# Side-chain changes in a minibinder against a Polaribacter DUF306 domain-containing protein

Target sequence: MISCGSNSENKKTKSDFLNSVQGTWTVSEIKDITKETLSNHRKTPFIKIEGEKISGNNGCNNYFSSILNIDKKSLEFSHFGETRMMCPDMKISNTFGKSISKIETYTVDKETLTFFNAEGEKVLIFTKR

Starting binder sequence: MDKKYIVKVYDEETGKWYTFEFYEYEFDELPPEEIEFRADNFTVIIYRKNGDDFKVKVRPKNQ

Backbone model:
Amino acid sequence: MISCGSNSENKKTKSDFLNSVQGTWTVSEIKDITKETLSNHRKTPFIKIEGEKISGNNGCNNYFSSILNIDKKSLEFSHFGETRMMCPDMKISNTFGKSISKIETYTVDKETLTFFNAEGEKVLIFTKR
Amino acid sequence: MDKKYIVKVYDEETGKWYTFEFYEYEFDELPPEEIEFRADNFTVIIYRKNGDDFKVKVRPKNQ
């Protein structure tokens, strides 16, 4: 069980942050998109986090990435890949994609996952599914 | 089957190699057999037809 000094705080700290973001999270707010526009959209964007694997739908296309780094405040994704479907309204998917690709920090609790850009603005807010 | 593919692209403007990974199951949704990765200076499009080998197209960003 314990072999390397067993300071679980260091291992639990990184592993705890990763564990805190696990699950499927449905977007509830997108910066610069009204809640009415979001609620009327056919598909609601979501992010699924399984270990370090990122997948989801941006409101039109499925997308995927991975977590490269996570600590108490910082979250870094790899490059995002996505399918190339055309949908009648691309506003939600384009805005979601721009926002998630530029996040730098996050907060999380049991019900809410929030992503922030480099300016410290909330750009995406998710609710646990 | 979780077969993984790796695409490496050299960007002459930055002098850096970029690595993109995807799994075959990311083509499960019909109909596009196309995915894209948007990088700072280019977009990578990966596609195939009728079970052929994947093909890769790289488009520079016009900025």

The site on the target centres on a loop running from His79 to Met85, together with the strand residues Asn62 and Phe64. It offers aromatic and aliphatic surface alongside the opposite charges of Glu82 and Arg84. The binder has 63 residues and initially has no reliable modelled placement on the target. All structures, and all gains or losses of binding, are computed rather than measured. Each design is compared with its parent, the best design up to that point.

## Binder strands 2 to 4 and the intervening helix and loop

The phenylalanine 20 to histidine variant is predicted to be a weaker binder than the parent. A hydrophobic ring on strand 2 becomes smaller and more polar, but neither sequence docks reliably, so contacts cannot explain the loss.

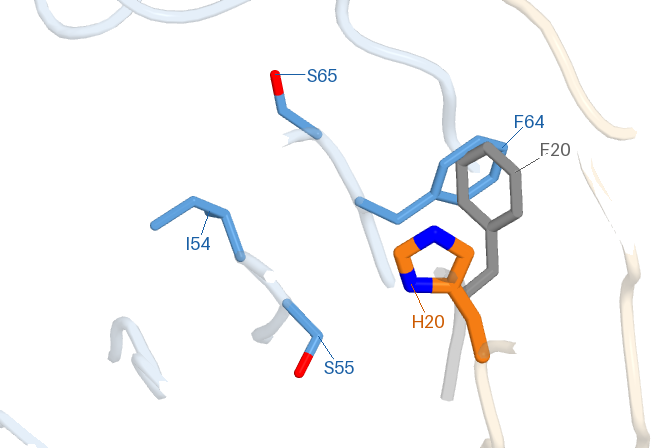
Phenylalanine 20 (gray) to histidine (orange), with the parent overlaid on the new pose and target Ile54, Ser55, Phe64 and Ser65 in blue. These views use one predicted model apiece and draw its polar contacts as dashes; a bond that most other predictions lack is treated as absent in the text.

Modelling suggests that, on changing proline 32 to leucine and isoleucine 35 to valine, the binder loses affinity. The pair removes a backbone constraint from a loop and trims a side chain on strand 3, and the placement stays uncertain.

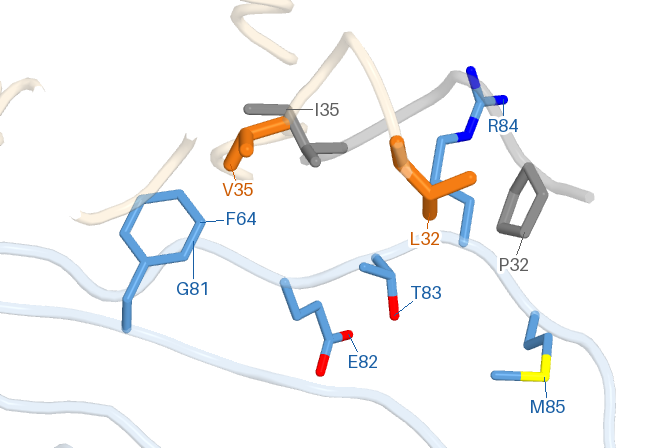
Proline 32 to leucine and isoleucine 35 to valine, with target Phe64 and Gly81 to Met85.

Versus the parent, glutamate 29 to glutamine with isoleucine 45 to tryptophan is predicted to bind worse. Neutralising a loop charge while adding bulk to strand 4 yields no defined interface to interpret.

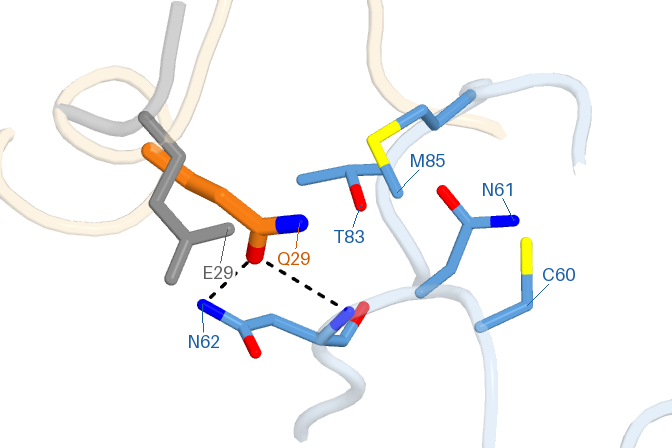
Glutamate 29 to glutamine, with target Asn61, Asn62, Thr83 and Met85.

The variant combining phenylalanine 20 to threonine and isoleucine 35 to histidine is expected to lose affinity. Two hydrophobic strand residues become polar, again without a settled binding mode.

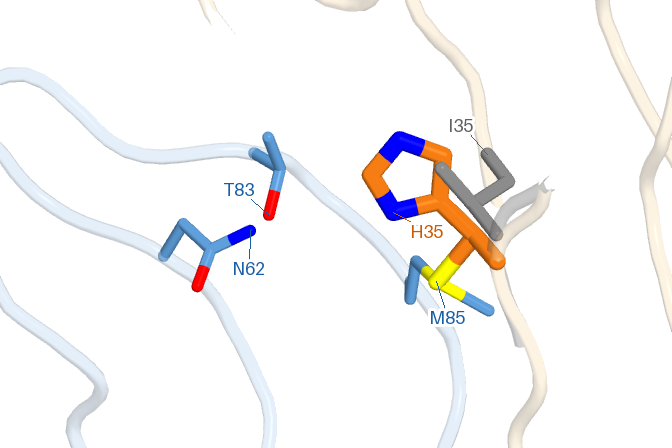
Isoleucine 35 to histidine, with the parent overlaid on the new pose near target Asn62, Thr83 and Met85.

The phenylalanine 20 to arginine variant is a weaker predicted binder than the parent. Docking remains unresolved, although all three designs with a polar residue here fare worse, which may reflect a preference for the hydrophobic ring.

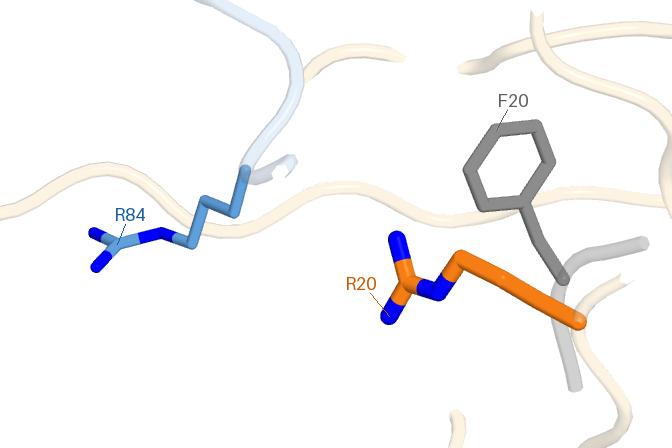
Phenylalanine 20 to arginine, with the parent overlaid on the new pose near target Arg84.

Modelling suggests that, on changing glutamate 26 to histidine, the binder gains affinity. It now adopts a well-defined pose, with His26 of its helix resting against target Phe64. A largely neutral ring plausibly suits this aromatic surface better than a carboxylate, which is costly to strip of water. This design becomes the parent.

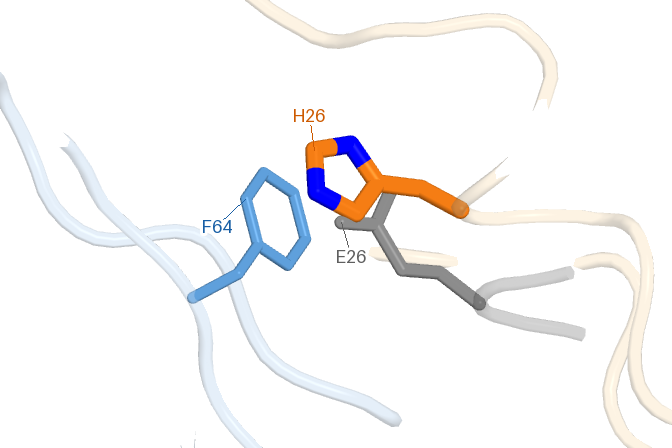
Glutamate 26 to histidine, with target Phe64.

## The strand facing target Glu82 and Arg84

Versus the parent, glutamate 34 to leucine is computed to bind worse. Binder Glu34 lies against target Arg84 and forms a salt bridge with it. Leucine cannot supply that charge pairing, which may be why the placement becomes uncertain again.

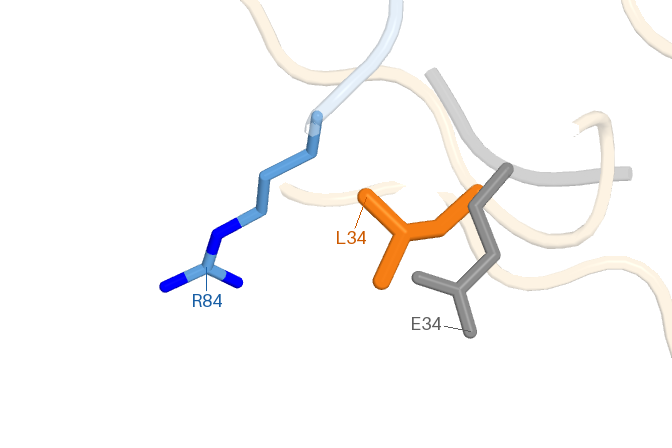
Glutamate 34 to leucine, with target Arg84.

Tyrosine 25 to tryptophan with glutamate 36 to lysine is expected to cost a great deal of affinity. In the parent, helix residue Tyr25 contacts target Lys53, while Glu36 bridges to target Arg84 and shares a main-chain hydrogen bond with target Glu82. The variant has no dependable pose. Lysine could relieve repulsion from Glu82 but would oppose Arg84, and the larger ring at position 25 may also contribute.

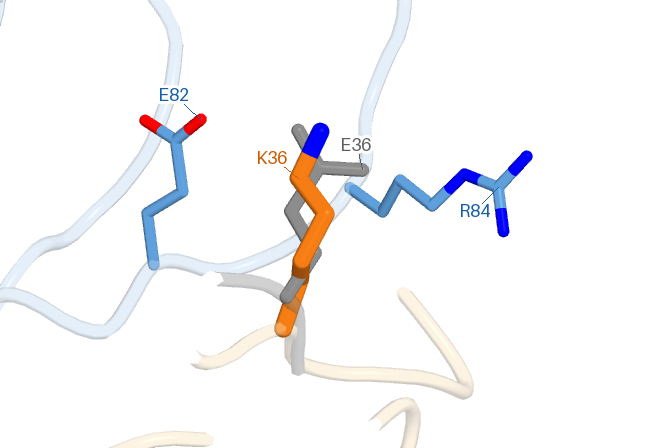
Glutamate 36 to lysine, with target Glu82 and Arg84.

The variant with glutamate 34 to valine, glutamate 36 to aspartate and arginine 59 to glutamate is predicted to be a far weaker binder. It removes a positive charge on strand 5 near target Arg84, but also eliminates one of that arginine's salt-bridge partners and shortens the other. Reliable docking is lost, perhaps because these costs outweigh any relief.

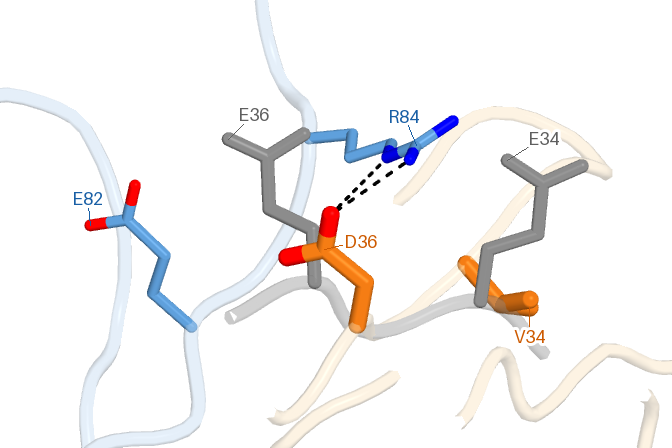
Glutamate 34 to valine and glutamate 36 to aspartate, with target Glu82 and Arg84.

## The surfaces around target His79, Phe64 and Met85

In the model, changing tyrosine 18 to histidine and threonine 19 to aspartate raises affinity. On binder strand 2, Tyr18 only grazes target His79, whereas His18 packs against it and forms a hydrogen bond, a closer fit that may explain the gain. Position 19 gives up a backbone hydrogen bond to His79. Elsewhere, binder Glu29 gains a hydrogen bond to target Asn62, and binder Tyr25 leaves target Lys53. Both changes are carried forward.

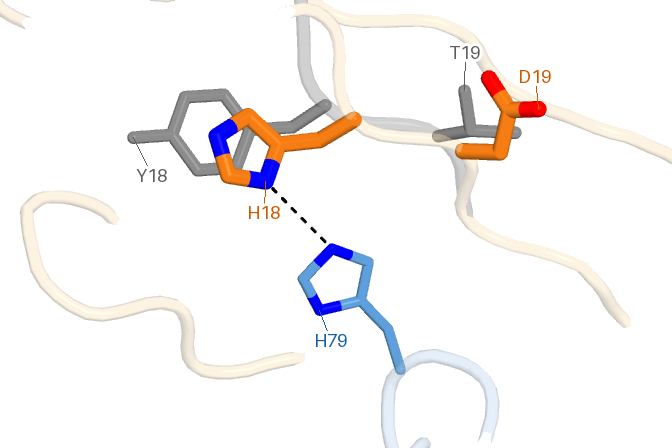
Tyrosine 18 to histidine and threonine 19 to aspartate, with target His79.

Against this parent, phenylalanine 22 to valine with leucine 30 to valine is predicted to bind far worse. Binder Phe22 packs against target Phe64, and Leu30 brushes target Thr83 and Met85. Neither valine maintains a contact, probably for lack of reach. Binder Ile35 picks up target Thr83, but the hydrogen bond to target Asn62 disappears.

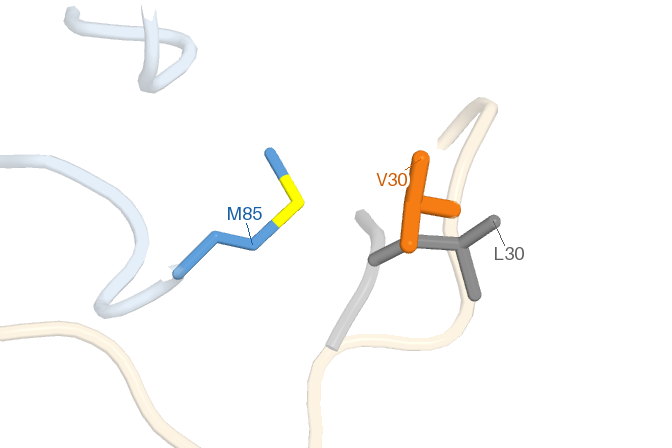
Leucine 30 to valine, with target Met85.

The variant combining leucine 30 to phenylalanine and isoleucine 35 to leucine is expected to gain affinity. In the binder loop, Phe30 turns a marginal contact into packing against target Met85, whose flexible, sulfur-containing side chain suits aromatic rings, and Pro31 meets target Thr83. Binder Leu35 keeps isoleucine's contact with target Phe64 but drops that with Glu82. Neither change can be credited alone, and both are kept.

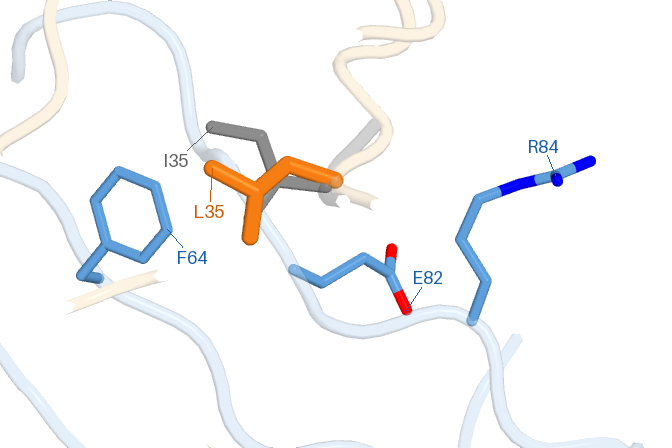
Isoleucine 35 to leucine, with target Phe64, Glu82 and Arg84.

The design with tyrosine 23 to arginine, alanine 39 to arginine and glycine 51 to proline is a stronger predicted binder than its parent. Of these loop residues, only Arg39 engages the target, lying along His79 and hydrogen bonding to it where alanine hardly reaches. Position 23 loses a faint contact with target Lys53, and position 51 has no lasting contact before or after. Binder Arg38 gains a hydrogen bond to target Asn94, although Glu36 sits near the like charge of target Glu82 and Pro31 leaves target Thr83. The individual effects are unresolved, and all three changes pass to the new parent.

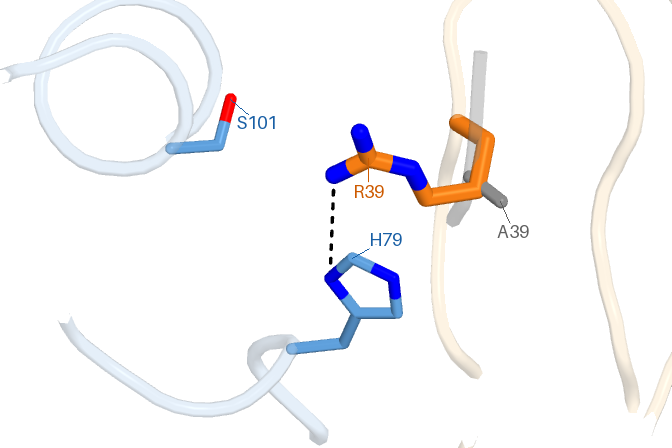
Alanine 39 to arginine, with target His79 and Ser101.

## Charged binder positions and the target Phe64 patch

Modelling suggests that, on changing arginine 38 to lysine and aspartate 53 to lysine, the binder loses much of its affinity. In the parent, Arg38 forms a salt bridge with target Glu82 as well as its bond to Asn94, while binder Asp53 makes no persistent target contact. The variant cannot be placed reliably.

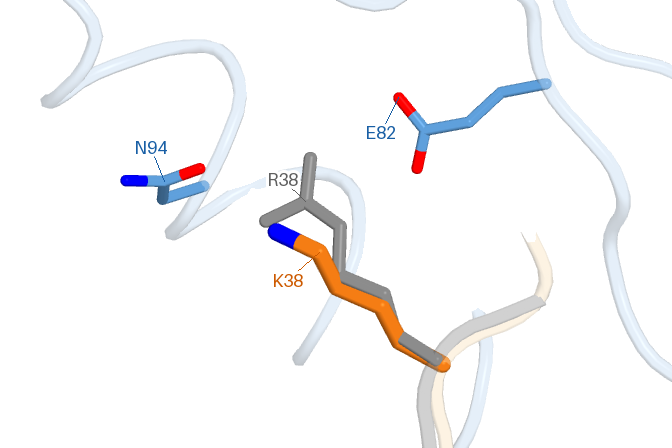
Arginine 38 to lysine, with the variant overlaid on the parent's pose near target Glu82 and Asn94.

Versus the parent, glutamate 34 to aspartate is computed to bind worse. Its packing and salt bridge with target Arg84 survive, but binder Glu29, Phe30 and Pro31 lose their respective contacts with target Asn62, Met85 and Arg84. The shorter acid may hold its partner at the price of shifting the adjacent loop.

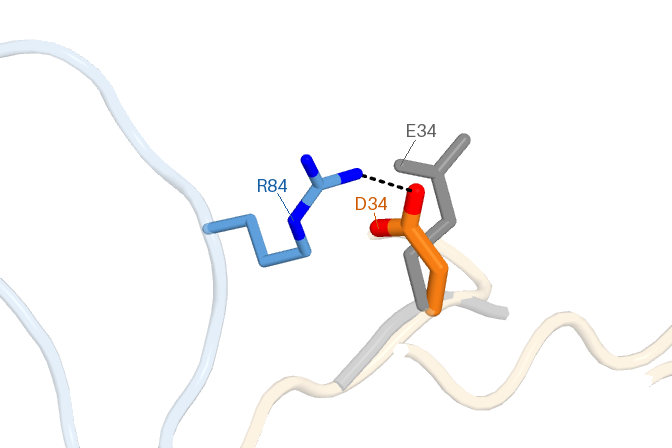
Glutamate 34 to aspartate, with target Arg84.

The aspartate 53 to lysine variant is expected to lose affinity heavily. This change on binder strand 5 is enough to unsettle docking, so the earlier paired loss need not come from position 38. Interface contacts do not explain it; an effect on the binder's fold or overall charge is possible.

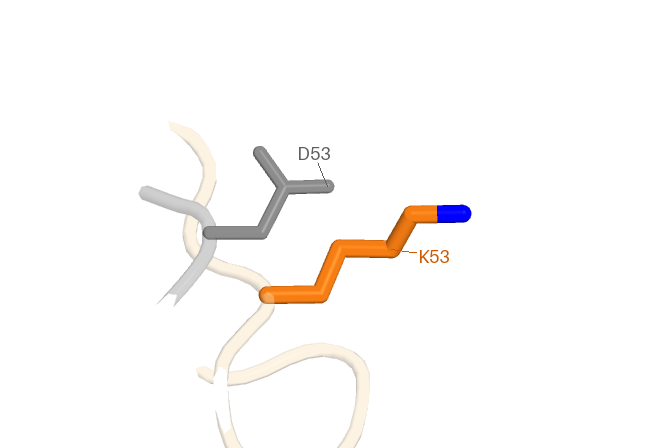
Aspartate 53 to lysine, with no target residue near enough to show.

The variant with histidine 26 to tryptophan and leucine 35 to tryptophan is predicted to be a far weaker binder. Both parent residues sit against target Phe64, and the variant has no clear pose. Two indole rings may overcrowd this patch.

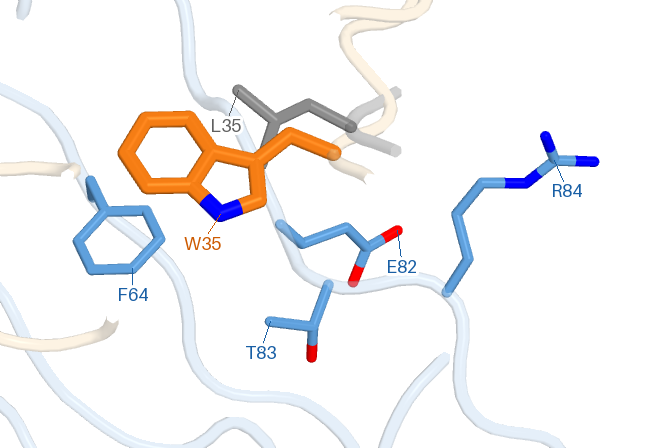
Leucine 35 to tryptophan, with target Phe64, Glu82, Thr83 and Arg84.

In the model, changing proline 32 to alanine, arginine 38 to lysine and tyrosine 47 to arginine lowers affinity sharply. Binder Lys38 keeps the salt bridge to target Glu82 but not the bond to Asn94, consistent with an amine spanning two partners less readily than a guanidinium group. Binder position 32 gains a glancing contact with target Thr83, and position 47 loses one with target Arg84. Binder Asp19, Glu29 and Phe30 find new contacts with target His79, Lys53 and Asn62, respectively, while His18 and Phe22 let go of target His79 and Phe64. No single change can be blamed for this rearrangement, and the parent is retained.

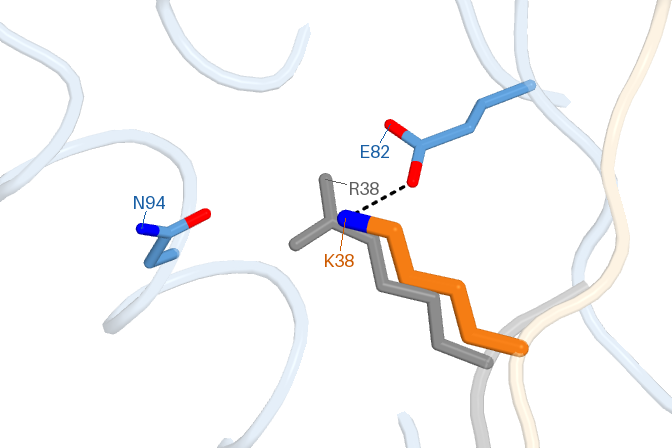
Arginine 38 to lysine, with target Glu82 and Asn94.

## The whole interface

The best design carries His18, Asp19, Arg23, His26, Phe30, Leu35, Arg39 and Pro51. It is predicted to bind far better than the starting binder, through a confidently modelled interface.

Final binder sequence: MDKKYIVKVYDEETGKWHDFEFREYHFDEFPPEELEFRRDNFTVIIYRKNPDDFKVKVRPKNQ

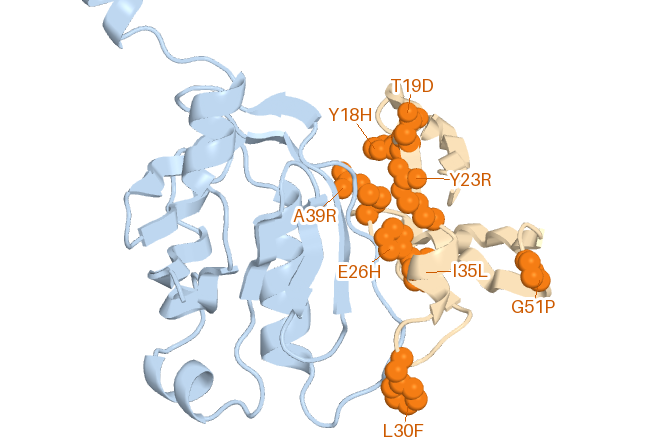
The final complex, with the target pale blue, the binder pale orange and side chains that differ from the start as orange spheres.

The predictions favour a binder that surrounds target Phe64 with rings and moderately sized hydrophobic groups, here Phe22, His26, Leu35 and Phe37. Target His79 is met by binder His18, Phe20, Phe37 and Arg39, which combine packing with hydrogen bonds, and target Met85 by Phe30 and Pro31. On binder strand 3, the favoured arrangement has glutamates at 34 and 36 for target Arg84, a main-chain hydrogen bond to target Glu82, and arginine at 38 to span Glu82 and Asn94. Binder Glu29 and Asp40 add polar links to target Asn62 and Lys102.

The predictions disfavour polar replacements for binder Phe20, a shortened or uncharged residue at 34, and lysine in place of Asp53. Combined changes also argue, less directly, against a charge reversal at 36, valines at 22 and 30, and tryptophans at 26 and 35.